# Side-chain swaps in an antibody Fv against ribosomal protein uL29

The target was uL29, a protein of the large ribosomal subunit, from an Acidobacteriota bacterium. The site lay mostly on helices and was rich in acidic residues, interspersed with lysines and hydrophobic side chains.

Target sequence: MNKMKAEKVREMKAEDILDDINTLEKELMHLRMENRIGTAENPLEIRHKRRTIARMKTILGELERKQGE

Starting Fv: VH: QVQLQESGPGLVKPSETLSLTCTVSGGSLNSERDAWGWIRQPPGKGLEWIGSIDSSGSTNYNPSLKSRVTISVDTSKNQFSLKMNSMTAADTAVYYCARIALIRDYSVGVWSLSSPRYWGQGTLVTVSS VL: QSALTQPPSVSGAPGQRVAISCTGSSANIDPLSFFHWYQQLPRTAPKLLIYGDKSRFSGVPDRFSGSQSGTSASLVITGLQPEDEADYFCQSTDLSLNALVFGTGTKVTVL

Predicted structure:
Amino acid sequence: MNKMKAEKVREMKAEDILDDINTLEKELMHLRMENRIGTAENPLEIRHKRRTIARMKTILGELERKQGE
Amino acid sequence: QVQLQESGPGLVKPSETLSLTCTVSGGSLNSERDAWGWIRQPPGKGLEWIGSIDSSGSTNYNPSLKSRVTISVDTSKNQFSLKMNSMTAADTAVYYCARIALIRDYSVGVWSLSSPRYWGQGTLVTVSS
Amino acid sequence: QSALTQPPSVSGAPGQRVAISCTGSSANIDPLSFFHWYQQLPRTAPKLLIYGDKSRFSGVPDRFSGSQSGTSASLVITGLQPEDEADYFCQSTDLSLNALVFGTGTKVTVL
């Protein structure tokens, strides 16, 4: 799983960041459902997606505040 | 800002080939986050996706039309095109070109078609003798 | 061959709430698929309203909202206005084929 660096996220359009957040949130919800029903999965993948989502949301907020200025 | 404009003949004879071009302004065909595609709508009916091409030149086609369809891109003119062979009366429709957003599965790195967010105005193509 | 199913029409009086369903099947729609919604006024191209299940596209009033459950989706219009009279299409992706799938369309009539 490739880690998305903050520098790369800041170069993205806000629309693209939101699309990626939405996709990661759906993937995360699916992974959590698999874990609950006993399907084997990687807990580190869940953690990495959560951290990536958090980073993207922070940067999206920064970009939206700058546009509102 | 991105604008798409269809061009091509409005009348096609049965069994002949439809050839349409979409000219893109206010944006580039090079983004890995976009595909460029065609969608049609017979008069008074619903929308049918025809196919698309991404920045790598990879194409995806509606399985029901795949044998008759070719989509290509000309990056030097910022255009993409549709050719559809063996036209019949059932192919009479308004043809739209569109910029289709791609979304990425971060676990596998595969791009998937998502939503056509920008559409051309559409061009009516009538198939008649 | 596997259009998303929508009711052919719905109606409401000005100010009321209408809901449009969009029903997919596990044969063509994956739980990870997103749903999108388009408004089509007469003789015009469709315009994106909602993408990614519930995100409003730029310039779309907040009286339009979307939701998703399993392989189905819903568009809700609150505070119905005369200009909302139009055709509405849902759309998703068959992820196994990487193919767009449109709904059958719903005519909204404002009474």

All structures and outcomes described here are model predictions, and none was checked by experiment. Binder residues carry the prefix H: or L: for the heavy or light chain, numbered sequentially along each, and unprefixed residues belong to the target. Each mutant was compared with the parent sequence, meaning the best design up to that point.

## L:p.Pro31Leu

The mutant with L:p.Pro31Leu was expected to bind about as avidly as the parent sequence. In CDR-L1, L:Pro31 only grazed target Lys26, and leucine grazed both Lys26 and His30. The longer side chain found no substantial packing, and proline stayed.

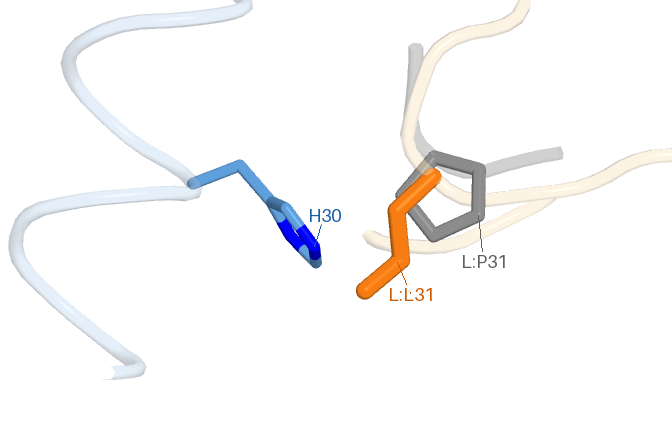
L:p.Pro31Leu near target His30, with the old side chain gray, the new one orange and target residues blue. Throughout, dashed lines are the polar contacts of just the one model drawn; the text follows the consensus of the predictions, so the two can differ.

## L:p.Phe34Val

Introducing L:p.Phe34Val decreased the predicted affinity. L:Phe34, also in CDR-L1, had rested against target Asn22, Thr23 and Lys26. The valine mutant could not be placed reliably, so its contacts were unknown, but a short, branched side chain probably could not cover the same stretch of helix.

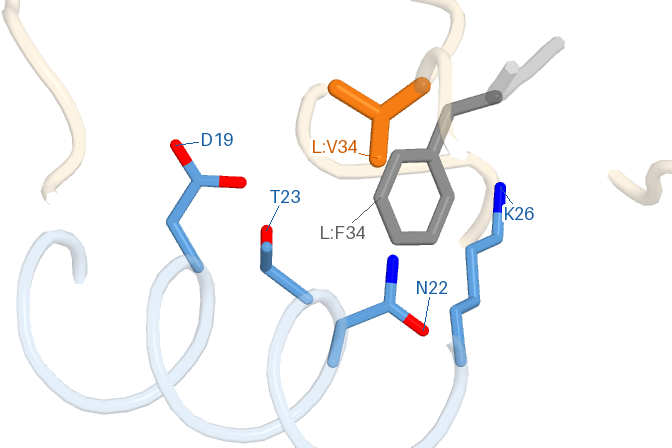
L:p.Phe34Val with target Asp19, Asn22, Thr23 and Lys26.

## L:p.Tyr51Thr

For L:p.Tyr51Thr, the computed verdict was neutral. The framework residue L:Tyr51 brushed target Glu15, Leu18 and Asp19, whereas threonine made no lasting contact. Elsewhere, H:Tyr106 gained a backbone hydrogen bond to target Glu27. The ring at L:51 appeared dispensable, but removing it offered no advantage, so it was kept.

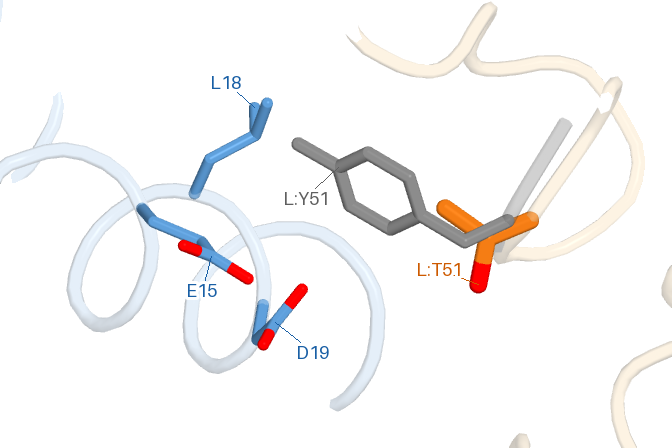
L:p.Tyr51Thr with target Glu15, Leu18 and Asp19.

## L:p.Phe34Arg

The swap L:p.Phe34Arg lowered affinity in the model. No dependable pose emerged to show what replaced the ring's packing against target Asn22, Thr23 and Lys26. Although the site was acidic overall, a flexible cation may have been a poor match for this particular patch beside a lysine.

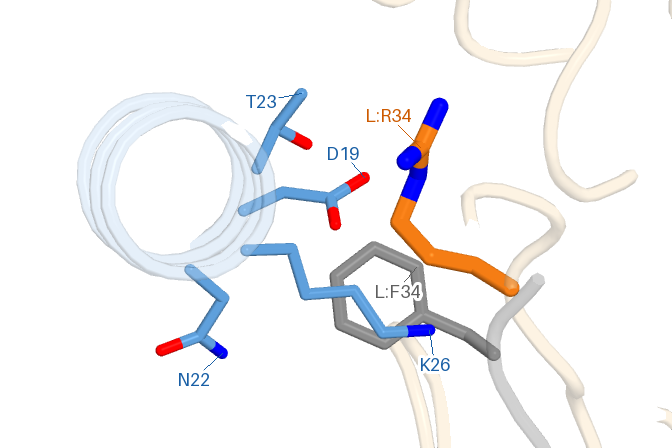
L:p.Phe34Arg with target Asp19, Asn22, Thr23 and Lys26.

## H:p.Arg33Thr

With H:p.Arg33Thr, the Fv was predicted to bind far less avidly than the parent sequence. In CDR-H1, H:Arg33 had lain against target Asp16 and formed a salt bridge with Asp20. The mutant's position on the target was uncertain. Threonine has neither arginine's reach nor its charge, which likely accounted for the drop.

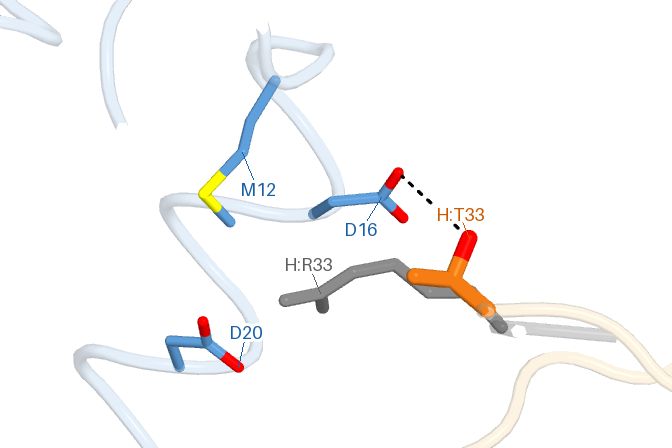
H:p.Arg33Thr with target Met12, Asp16 and Asp20.

## L:p.Phe34Trp

Introducing L:p.Phe34Trp decreased the modelled affinity. Tryptophan packed against target Asn22, Thr23 and Lys26 just as phenylalanine had, so the contacts did not explain the loss. Taken with valine and arginine, it suggested a preference for the size and shape of a phenyl ring, and L:Phe34 remained.

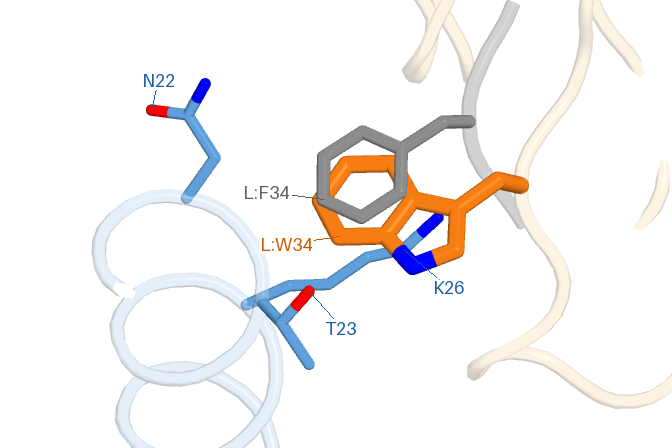
L:p.Phe34Trp with target Asn22, Thr23 and Lys26.

## L:p.Tyr51Ile

The prediction for L:p.Tyr51Ile came out neutral. Isoleucine kept tyrosine's glancing contacts with target Leu18 and Asp19 but not the one with Glu15, and the backbone hydrogen bond from H:Tyr106 to target Glu27 appeared again. This peripheral position seemed to tolerate different uncharged side chains, and the parent sequence stood.

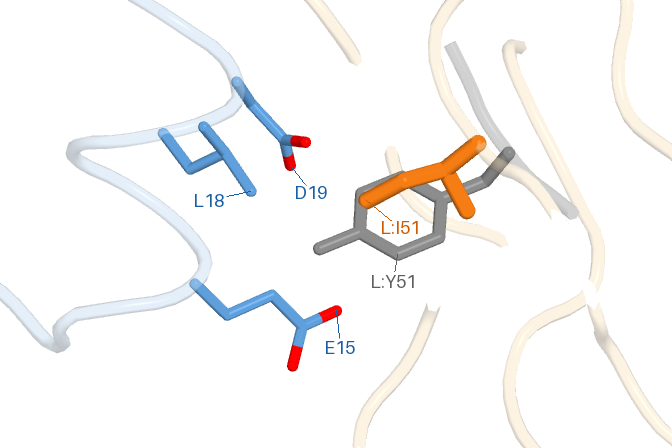
L:p.Tyr51Ile with target Glu15, Leu18 and Asp19.

## L:p.Ser55Thr

Introducing L:p.Ser55Thr raised the predicted affinity. In CDR-L2, L:Ser55 had merely skimmed target Leu18 and Asn22, while threonine formed a hydrogen bond with Asn22. Both residues carry a hydroxyl, but threonine's extra methyl group restricts its orientation and may have held it toward the partner. This mutant became the parent sequence.

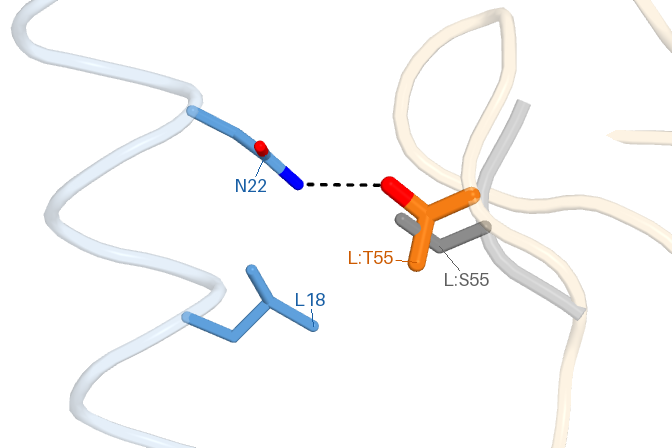
L:p.Ser55Thr with target Leu18 and Asn22.

## H:p.Asp105Asn

The mutant adding H:p.Asp105Asn was expected to bind more avidly than the parent sequence. In CDR-H3, H:Asp105 had placed a negative charge close to target Glu27. Asparagine, similar in shape but neutral, touched Glu27 only lightly, so the gain probably came from relieving repulsion. The swap was carried forward alongside L:p.Ser55Thr.

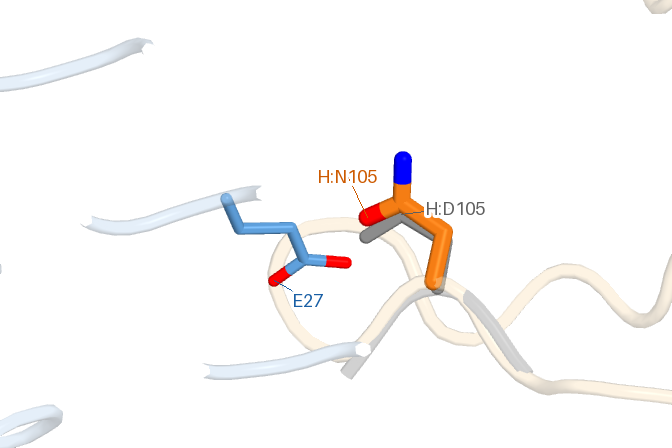
H:p.Asp105Asn with target Glu27.

## H:p.Arg33Tyr

Introducing H:p.Arg33Tyr decreased the computed affinity. In the updated parent sequence, H:Arg33 packed against target Asp16 and made salt bridges with both Asp16 and Asp20. Tyrosine lay against Met12 and Asp16 but lost both ionic pairs. Aromatic packing apparently made up for only part of what the charge had supplied.

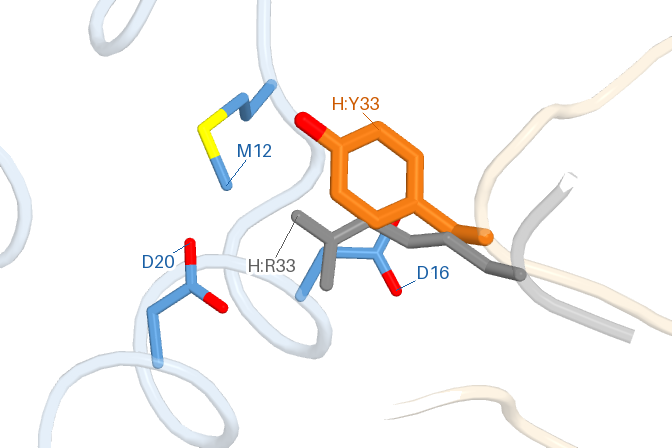
H:p.Arg33Tyr with target Met12, Asp16 and Asp20.

## H:p.Arg33Glu

For H:p.Arg33Glu, the predicted verdict was a large loss. Glutamate still packed against target Asp16, but now set like charges together where arginine had bridged to Asp16 and Asp20. A new hydrogen bond from H:Ser107 to target Glu27 did not compensate. All three replacements pointed to a need for positive charge here, and H:Arg33 was retained.

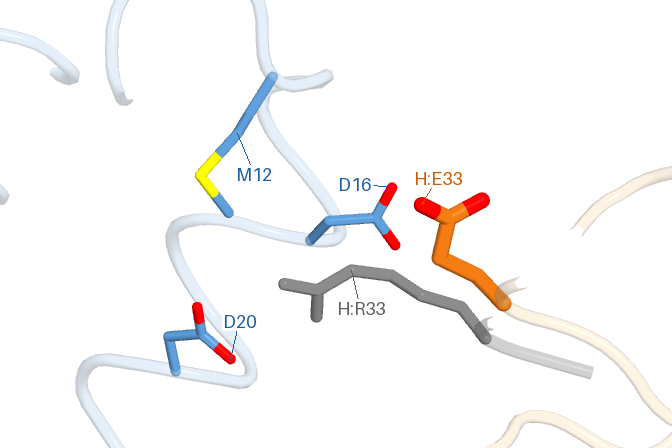
H:p.Arg33Glu with target Met12, Asp16 and Asp20.

## H:p.Arg117Gly

The swap H:p.Arg117Gly sharply lowered the modelled affinity. H:Arg117, in CDR-H3, had formed a salt bridge with target Asp19, and the glycine mutant had no trustworthy pose. Losing that charge pair was a likely cause, although glycine may also have loosened the loop.

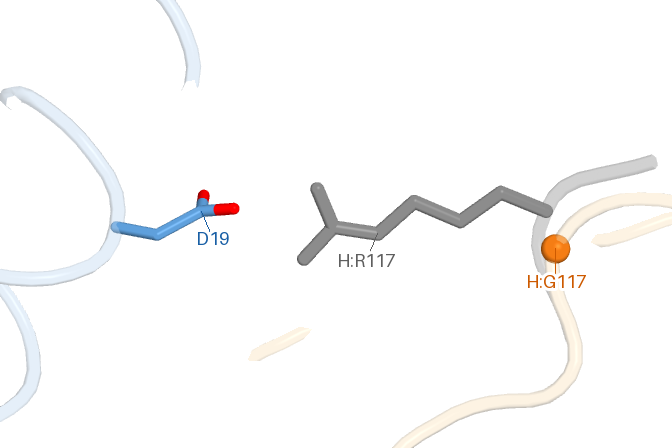
H:p.Arg117Gly with target Asp19.

## L:p.Tyr51Glu

With L:p.Tyr51Glu, the Fv was expected to bind far less avidly than the parent sequence. Tyrosine had made only faint contact with target Leu18 and Asp19, but glutamate brought a carboxylate near that of Asp19. Since threonine and isoleucine had been tolerated, repulsion was the probable cause. Even a position that contributed little could prove costly with an unsuitable charge.

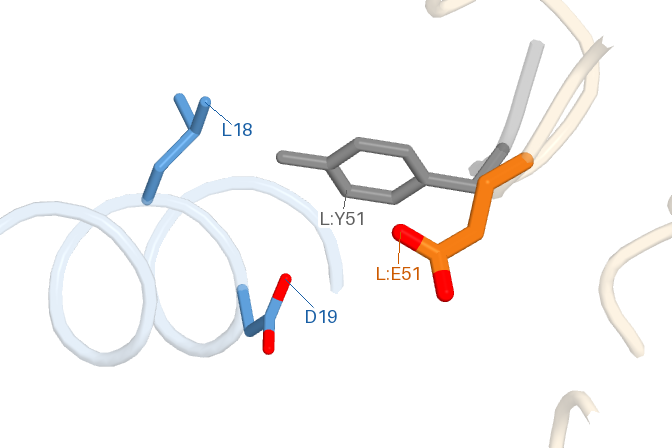
L:p.Tyr51Glu with target Leu18 and Asp19.

## H:p.Tyr106Leu

Introducing H:p.Tyr106Leu left the predicted affinity essentially unchanged. In CDR-H3, H:Tyr106 packed against target Met4, Asp20 and Leu24, with a hydrogen bond to Asp20 and a backbone hydrogen bond to Glu27. Leucine kept the packing and lost both bonds, while H:Arg104 settled against Asp20. The bonds seemed expendable or compensated for, and the swap was not adopted.

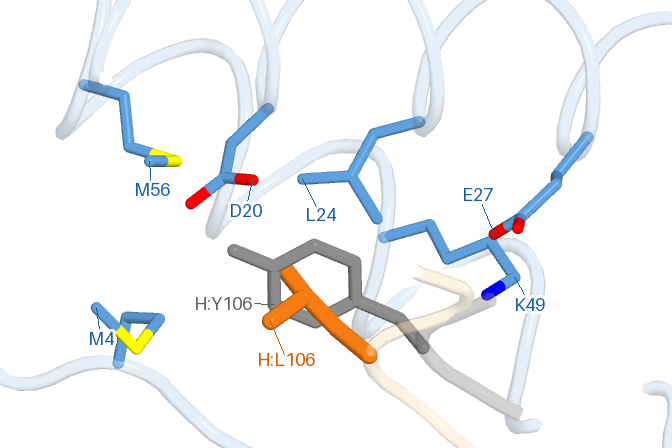
H:p.Tyr106Leu with target Met4, Asp20, Leu24, Glu27, Lys49 and Met56.

## H:p.Tyr106Lys

The computed verdict on H:p.Tyr106Lys was neutral. Lysine gave up tyrosine's contacts with target Met4, Asp20 and Leu24, kept the backbone bond to Glu27, packed against that residue and formed a salt bridge with Glu45. However, it also approached the positive Lys49, and H:Ser107 lost its hydrogen bonds to Glu45 and Lys49. Gains and losses plausibly cancelled, leaving the parent sequence in place.

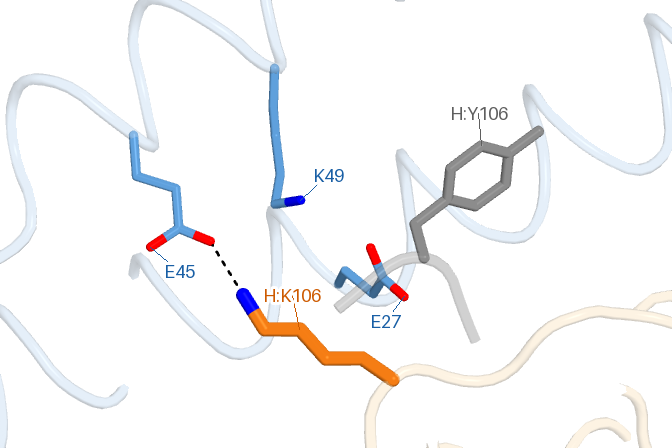
H:p.Tyr106Lys with target Glu27, Glu45 and Lys49, the old binder superimposed on the new pose.

## H:p.Tyr106Phe

Introducing H:p.Tyr106Phe raised the predicted affinity. Without the hydroxyl, the hydrogen bond to target Asp20 disappeared, as did the Met4 contact. The ring instead packed against Asp20, Thr23, Leu24 and Glu27, and the backbone bond to Glu27 survived. It may have seated along the helix better than tyrosine, leucine or lysine could. This swap was kept.

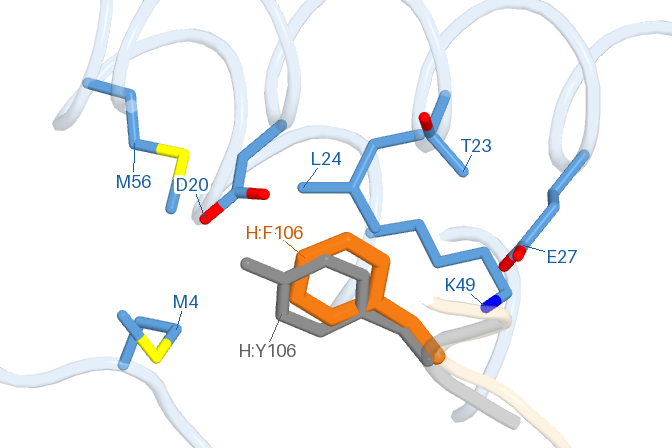
H:p.Tyr106Phe with target Met4, Asp20, Thr23, Leu24, Glu27, Lys49 and Met56.

## The resulting Fv

The best design overall was H:p.Asp105Asn/H:p.Tyr106Phe/L:p.Ser55Thr. It was predicted to bind far better than the starting Fv, though its modelled interface carried only moderate confidence.

Final Fv: VH: QVQLQESGPGLVKPSETLSLTCTVSGGSLNSERDAWGWIRQPPGKGLEWIGSIDSSGSTNYNPSLKSRVTISVDTSKNQFSLKMNSMTAADTAVYYCARIALIRNFSVGVWSLSSPRYWGQGTLVTVSS VL: QSALTQPPSVSGAPGQRVAISCTGSSANIDPLSFFHWYQQLPRTAPKLLIYGDKTRFSGVPDRFSGSQSGTSASLVITGLQPEDEADYFCQSTDLSLNALVFGTGTKVTVL

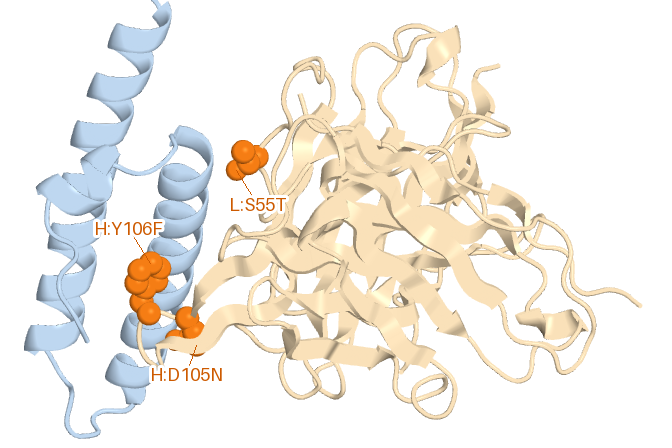
The whole final complex, with the target pale blue, the binder pale orange and side chains that differ from the start as orange spheres.

## What the target wanted from a binder

The predictions favored long, positive side chains facing the acidic helix: H:Arg33 against target Asp16 and Asp20, and H:Arg117 against Glu15 and Asp19. H:Arg104 also paired with Asp20 in the final model, though it was never varied.

For packing, they favored phenylalanine at L:34, over target Asn22, Thr23 and Lys26, and at H:106, over Asp20, Thr23, Leu24 and Glu27. The former accepted none of its replacements, while the latter was more forgiving. Small, neutral polar residues suited the flanks, with threonine at L:55 bonding to Asn22 and asparagine at H:105 removing a charge near Glu27.

Other modelled contacts went untested: H:Ser107 with target Glu45 and Lys49, L:Leu32 with Lys26, Glu27 and His30, and both L:Asp53 and the L:Ser33 backbone with Lys26.

The predictions disfavored replacing H:Arg33, H:Arg117 or L:Phe34, and placing carboxylates at H:33, H:105 or L:51, next to the target's own. Charge was best matched to its immediate neighbors, since the overall acidity of the site did not make an added arginine or lysine a predicted gain.